Side-chain replacements in a nanobody against a tail assembly chaperone

The target was the tail assembly chaperone from Queuovirinae: MEEFFTRQKACEGKKVPLYKPNGEPSEHWFKIRGVDSDQFKEAETAAKRKAIELAQIEDVKERAEAVRTTELACIAALVADWSFEQECTTDNVVNFLREAPQIADMVNRFAANRKSFFA

The starting binder was this nanobody, numbered sequentially along its chain: QVQLQESGGGLVQPGGSLRLSCAASGSFLGIFEMGWYRQAPGKQREQVATIIGFGVTIYADSVKGRFTISRDNAKNTVYLQMNSLKPEDTAVYYCNAFSPTGGGGYSESWGQGTQVTVSS

Predicted structure:
Amino acid sequence: MEEFFTRQKACEGKKVPLYKPNGEPSEHWFKIRGVDSDQFKEAETAAKRKAIELAQIEDVKERAEAVRTTELACIAALVADWSFEQECTTDNVVNFLREAPQIADMVNRFAANRKSFFA
Amino acid sequence: QVQLQESGGGLVQPGGSLRLSCAASGSFLGIFEMGWYRQAPGKQREQVATIIGFGVTIYADSVKGRFTISRDNAKNTVYLQMNSLKPEDTAVYYCNAFSPTGGGGYSESWGQGTQVTVSS
Repeated sequence: MEEFFTRQKACEGKKVPLYKPNGEPSEHWFKIRGVDSDQFKEAETAAKRKAIELAQIEDVKERAEAVRTTELACIAALVADWSFEQECTTDNVVNFLREAPQIADMVNRFAANRKSFFA
Repeated sequence: QVQLQESGGGLVQPGGSLRLSCAASGSFLGIFEMGWYRQAPGKQREQVATIIGFGVTIYADSVKGRFTISRDNAKNTVYLQMNSLKPEDTAVYYCNAFSPTGGGGYSESWGQGTQVTVSS
């Protein structure tokens, strides 16, 4: 039975190396949870509720900025740990991903691939 | 740069239906908001329907209950299902999208438009 269970493997997460923007490897890594993780499911639920509130913002620029921040917070829930000296908090991860959107994209793609969490 | 291509426009009788598609391509780091606007001759471009993250939608009052916006995230494509079409819906329909840039900013992109004509 357990060979079909994706939830626990998604919660454990997997270390994934980070690459520099020029494509060169780095010594840094993220520990990335899968989309079936409890942490991501909770964050996704919270983000949906927030987006309903944000839809009432009339200013398109203000709404777009708030929607992006909400998306980044949801992606940050997939980051269980990292190699940087700073504490791996939601706020610190959101700030990093805002400046490194290519890594946010990589986190999403890795987390959505359930196969990556099975040896 | 996000490039947007609309399709699905055409001529339809009142009460008919059309489904518009807008596909995003090019070099970009994702899209966090997509929507449809329309412009009739001699009028300002107006918002029709927008889908923001997490499946939340916004509609103009004039199309509520008749139009449905949806998005296929895997294809970066947004759809506008238009039912119970009226002559007042005649316009060029434009797709737009918002994509993040480096430094925390974003860019807004527009398609070239697709003509929808509702006429007897």

None of these binders was made or tested, so every structure and outcome is a prediction.

Design 1. With F to T at position 54, the binder was predicted to grip the target far less tightly than the starting design, our incumbent. In the binder's CDR2 loop, F54 had rested against target A47, K48, A51, T70, E71 and C74, bridging helical stretches well apart in sequence. With threonine, no reliable bound arrangement emerged. A small, polar side chain probably could not cover that surface, and F54 stayed.

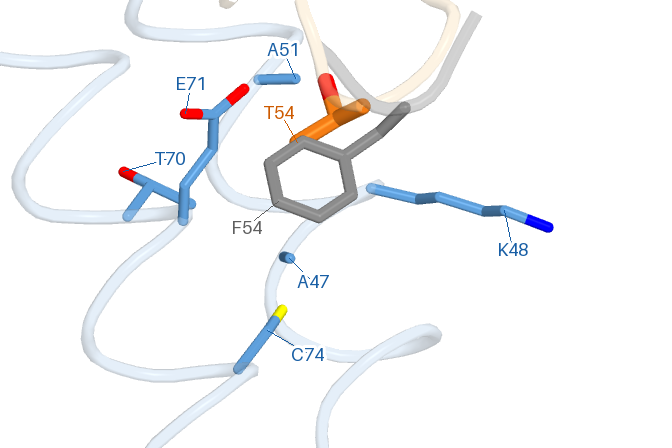
F to T at binder position 54, with the old side chain gray, the new one orange, and target A47, K48, A51, T70, E71 and C74 blue. These views use one predicted model apiece and draw its polar contacts as dashes; the text follows the consensus of the predictions, so the two can differ.

Design 2. E to L at position 33 was computed against the incumbent, and the outcome was strongly negative for binding. The binder's E33, in CDR1, had formed a salt bridge with target R63. Leucine has no charge to offer an arginine, and the binder's placement became uncertain. That suggested the charge pair helped anchor the complex, and E33 was kept.

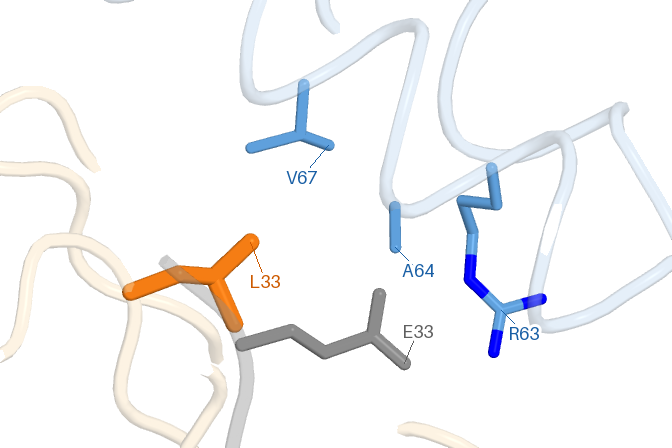
E to L at binder position 33, beside target R63, A64 and V67.

Design 3. In terms of predicted binding, F to L at position 54 made the binder inferior to the incumbent. Leucine still met target A47 and K48, but no longer reached A51, T70, E71 or C74. The setback was milder than with threonine, so hydrophobic character seemed to help, while spanning the site apparently took the broader aromatic ring. The incumbent stood.

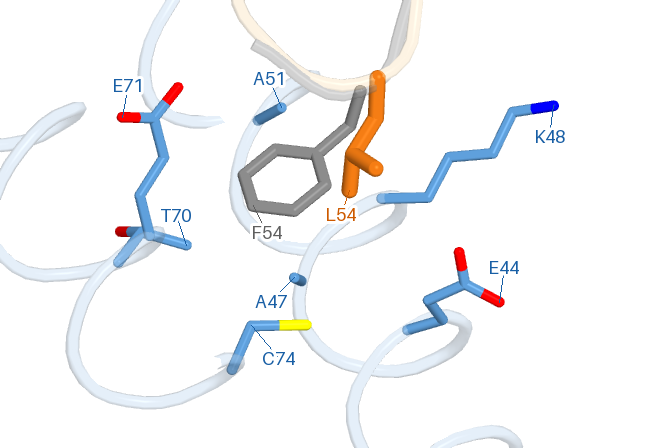
F to L at binder position 54, among target A47, K48, A51, T70, E71 and C74.

Design 4. I to A at position 58: modelled binding deteriorated sharply versus the incumbent. This CDR2 isoleucine had lain against target A55 and R63, the arginine of the salt bridge. With alanine, the binder found no convincing position on the target. A lone methyl group was probably too short to supply that packing, and I58 remained.

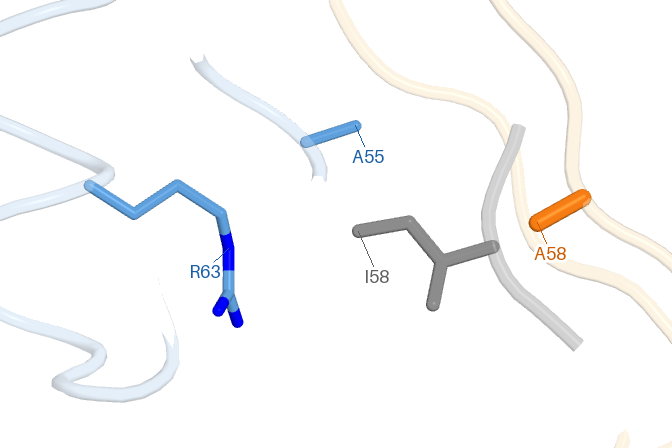
I to A at binder position 58, next to target A55 and R63.

Design 5. The variant with I to Y at position 52 lost predicted affinity. The CDR2 isoleucine had touched target A51, A55 and V67. Tyrosine kept A51 and V67 and added a hydrogen bond to the A51 backbone, but the binder shifted. Its F54 traded target K48 for V67, its V56 gained target A47 and K48, and its L29 and F32 lost target P101 and R68, respectively. The hydrogen bond apparently did not repay the cost of fitting in a bulky ring, so the replacement was dropped.

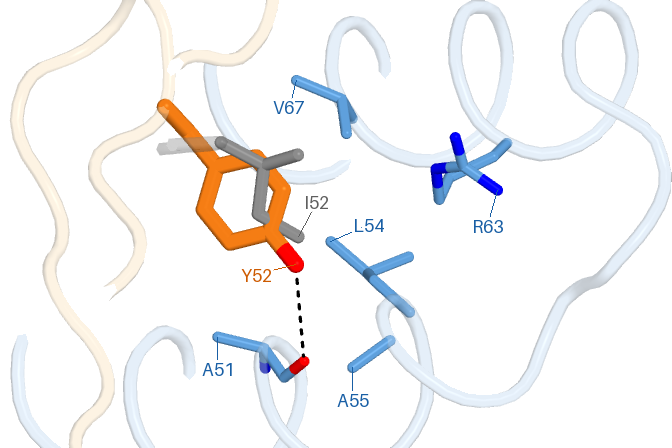
I to Y at binder position 52, with target A51, L54, A55, R63 and V67.

Design 6. With V to Y at position 56 and Y to S at position 106, the binder was expected to grip far less tightly. V56 in CDR2 had nestled against target A51 and I52, while Y106 in CDR3 had leaned on target K61. The new sequence gave no dependable complex. Crowding at position 56 was a plausible cause, but the two effects could not be separated, and neither replacement was kept.

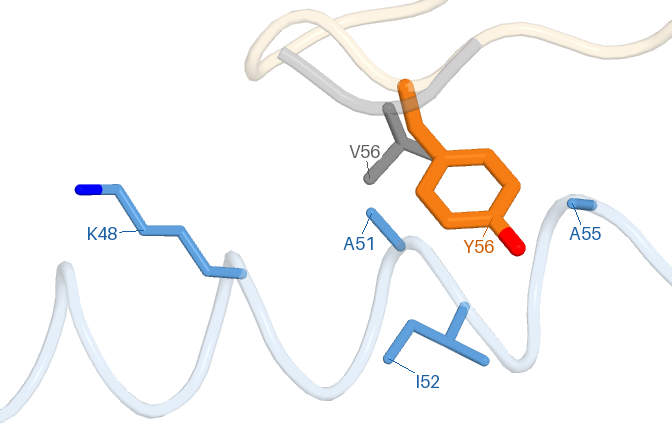
V to Y at binder position 56, near target K48, A51, I52 and A55.

Design 7. Computed against the incumbent, Y to K at position 106 came out roughly flat for binding. Where tyrosine had touched target K61, lysine lay against target E65, and the binder's I52 lost target A51. Despite the opposite charges of lysine and glutamate, their contact amounted only to packing. The position seemed not to need a ring, and the incumbent stayed.

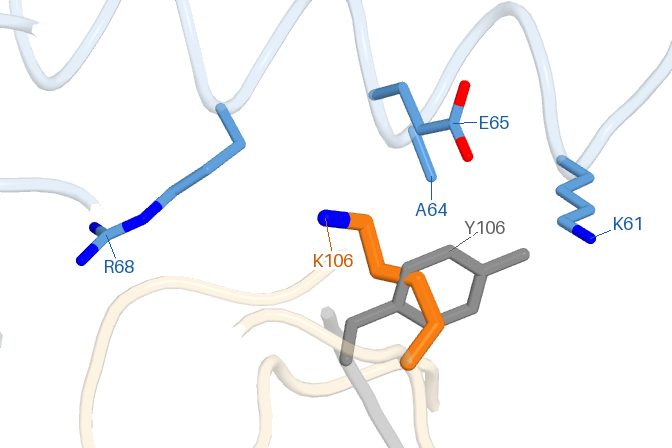
Y to K at binder position 106, with target K61, A64, E65 and R68.

Design 8. For binding the target, F to V at position 98 was predicted to make the binder superior to the incumbent. This CDR3 phenylalanine had touched target V60 and A64, whereas valine touched only V60. Meanwhile the binder's I52 exchanged target A51 and V67 for R63, and its F54 lost target C74. The contacts alone did not explain the gain, though a compact side chain may have let the binder settle more comfortably. This design became the incumbent.

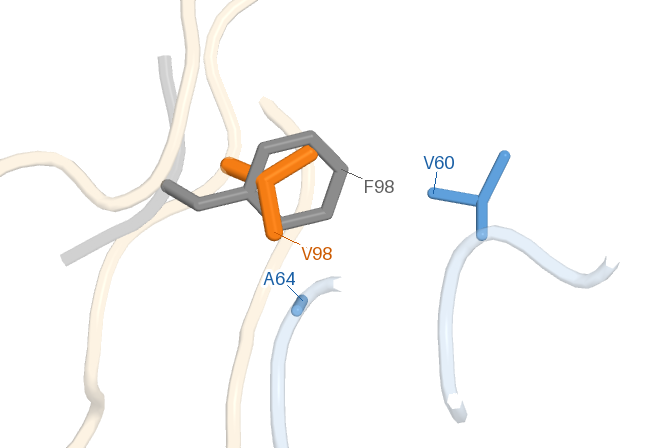
F to V at binder position 98, beside target V60 and A64.

Design 9. F to L at position 32 together with F to V at position 54: predicted binding fell far below the incumbent's. F32 in CDR1 had contacted target A64 and R68, and binder F54 had still spanned target A47, K48, A51, T70 and E71. Without these rings, the binder could not be placed with confidence. The earlier losses at position 54 made that replacement the likelier cause, although this design did not isolate it. Both were discarded.

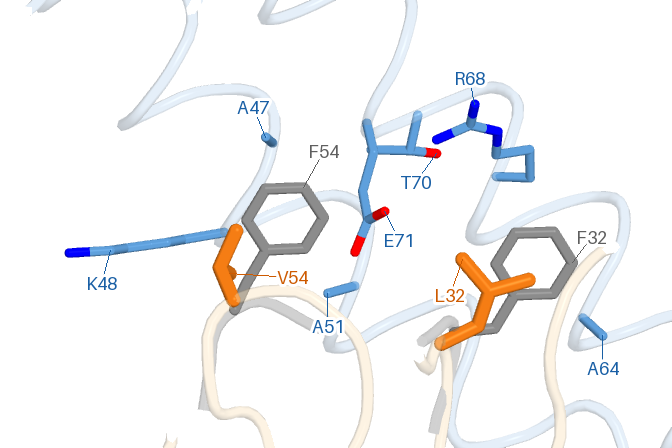
F to V at binder position 54 and F to L at position 32, with target A47, K48, A51, A64, R68, T70 and E71.

Design 10. The variant with V to N at position 56 suffered a large loss of predicted affinity. Valine had sat against the nonpolar side chains of target A51 and I52, and with asparagine no trustworthy arrangement appeared. An amide is costly to bury without hydrogen-bond partners, which may explain why it suited this patch so poorly. V56 was retained.

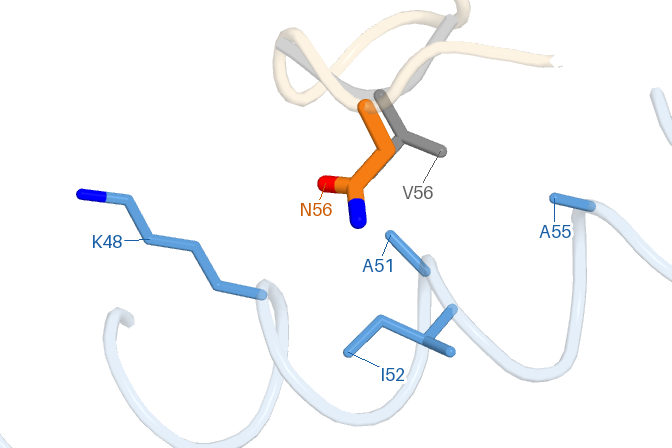
V to N at binder position 56, near target K48, A51, I52 and A55.

Design 11. The form with P to R at position 100 and S to E at position 107 was predicted to grip the target more tightly. Neither CDR3 position held a consistent target contact in the incumbent or in this variant, so direct contacts offered no explanation. Removing a proline and adding charges might have altered the loop's preferred shape. Neither replacement could be credited alone, and both passed into the new incumbent.

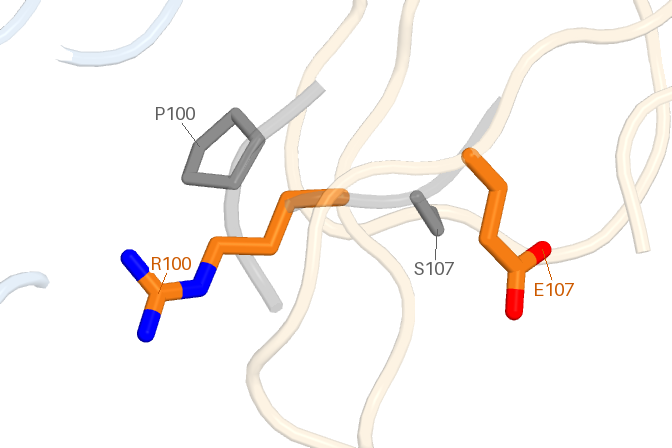
P to R at binder position 100 and S to E at position 107, with no target residue near enough to draw.

Design 12. L to S at position 29 was computed against the incumbent, with an essentially flat outcome for binding. This CDR1 leucine had touched target P101 and Q102 in the starting design, but by now it had no lasting contact, and serine made none either. That probably explained why a polar residue was tolerated. The incumbent kept L29.

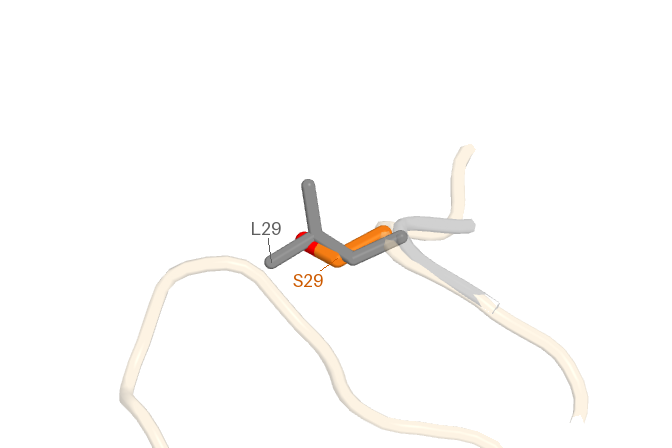
L to S at binder position 29, with no target residue close enough to show.

Design 13. In terms of modelled binding, F to G at position 32 made the binder superior to the incumbent. The ring had rested on target R68, while glycine made no persistent contact. Elsewhere, the binder's V98 gained target A64. Removing the bulk, or freeing the CDR1 backbone, may have let CDR3 sit closer to that helix. This design became the incumbent.

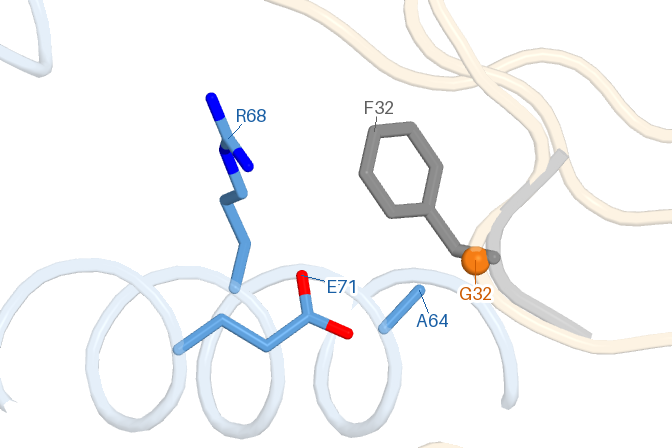
F to G at binder position 32, beside target A64, R68 and E71.

Design 14. E to D at position 107: predicted binding held about steady versus the incumbent. Both acidic side chains only grazed target K61. The binder's Y106 gained a backbone hydrogen bond with that lysine, to no evident benefit. Side-chain length seemed to matter little at this edge of the interface, and E107 stayed.

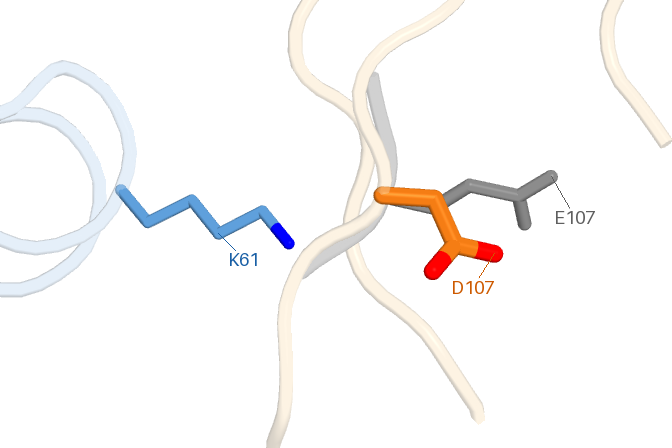
E to D at binder position 107, near target K61.

Design 15. The variant with S to V at position 99 and G to T at position 105 kept roughly the same predicted affinity. Neither CDR3 position engaged the target consistently before or after, although the binder's Y106 now reached target R68. The loop appeared to accommodate the branched side chains without profiting from them, and neither was carried forward.

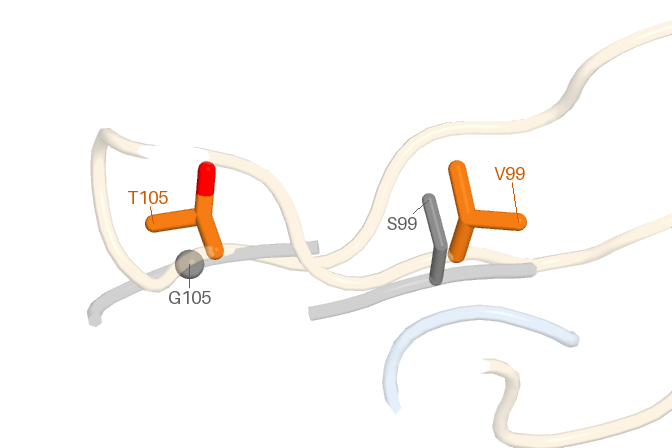
S to V at binder position 99 and G to T at position 105, with no target residue within drawing range.

Design 16. With Y to W at position 106, the binder was expected to grip about as tightly as the incumbent. Tyrosine by now lay along target K61, A64 and E65. Tryptophan kept those contacts, reached target R68 and formed a hydrogen bond to E65. The binder's E33 also gained packing against target R63, while its V98 lost target A64. The gains and the loss may have offset each other, and the incumbent stood.

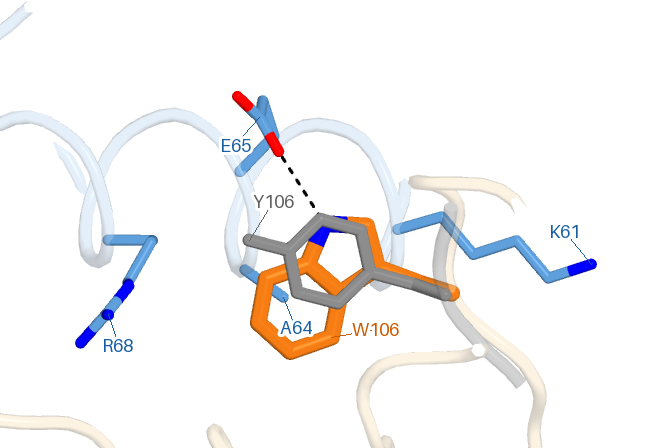
Y to W at binder position 106, with target K61, A64, E65 and R68.

Design 17. Computed against the incumbent, Y to E at position 106 was about neutral for binding. Glutamate lay against target K61, A64 and E65, just as tyrosine had. Since lysine had also been tolerated in an earlier background, this position seemed largely indifferent to charge. Y106 was retained.

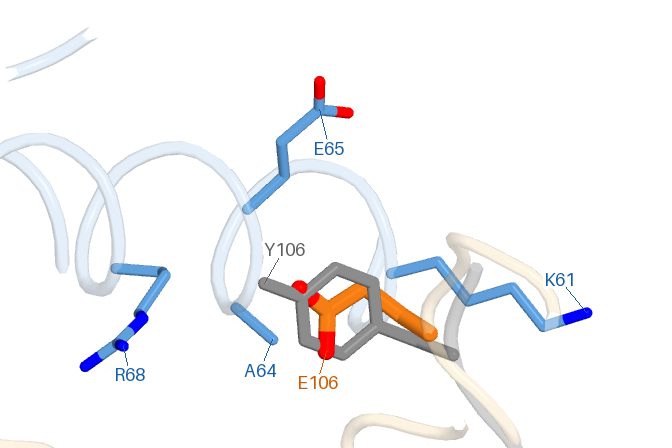
Y to E at binder position 106, with target K61, A64, E65 and R68.

The best overall was design 13, which had a confidently modelled interface and was predicted to bind far better than the start. It carried F to G at position 32, F to V at position 98, P to R at position 100 and S to E at position 107.

Its sequence was: QVQLQESGGGLVQPGGSLRLSCAASGSFLGIGEMGWYRQAPGKQREQVATIIGFGVTIYADSVKGRFTISRDNAKNTVYLQMNSLKPEDTAVYYCNAVSRTGGGGYEESWGQGTQVTVSS

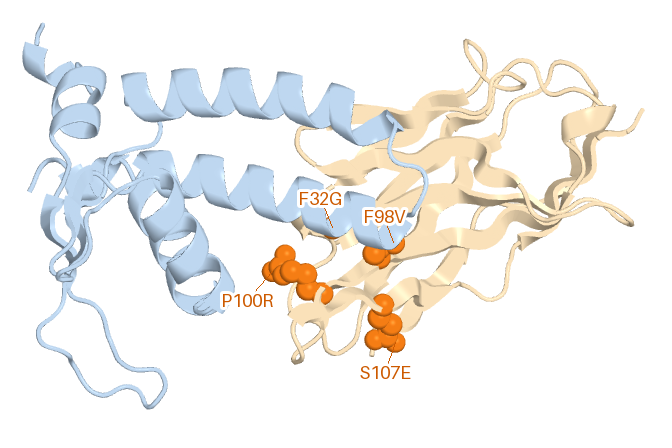
The whole final complex, with the target pale blue, the binder pale orange and the side chains that differ from the start as orange spheres.

So what did this target want from a binder? The predictions favored hydrophobic packing on its helices, together with a salt bridge from binder E33 to target R63. CDR2 supplied much of that packing, with the aromatic F54 spanning target A47, K48, A51, T70, E71 and C74. Around it, branched aliphatic residues were preferred: binder I52 against target A55 and R63, V56 against target A51 and I52, and I58 against target A55.

Outside that core, the predictions favored less bulk, with valine at binder position 98 against target V60 and A64, and glycine at position 32. Binder position 106 accepted aromatic or long charged side chains. The binder's R100 and E107 were favored as a pair, even though R100 lay against the like-charged target R68 in the final model.

The replacements to avoid, on these predictions, were those that disturbed the binder's core: removing the charge at position 33, giving up the ring at 54, shortening 58, putting a bulky ring at 52 or making 56 polar.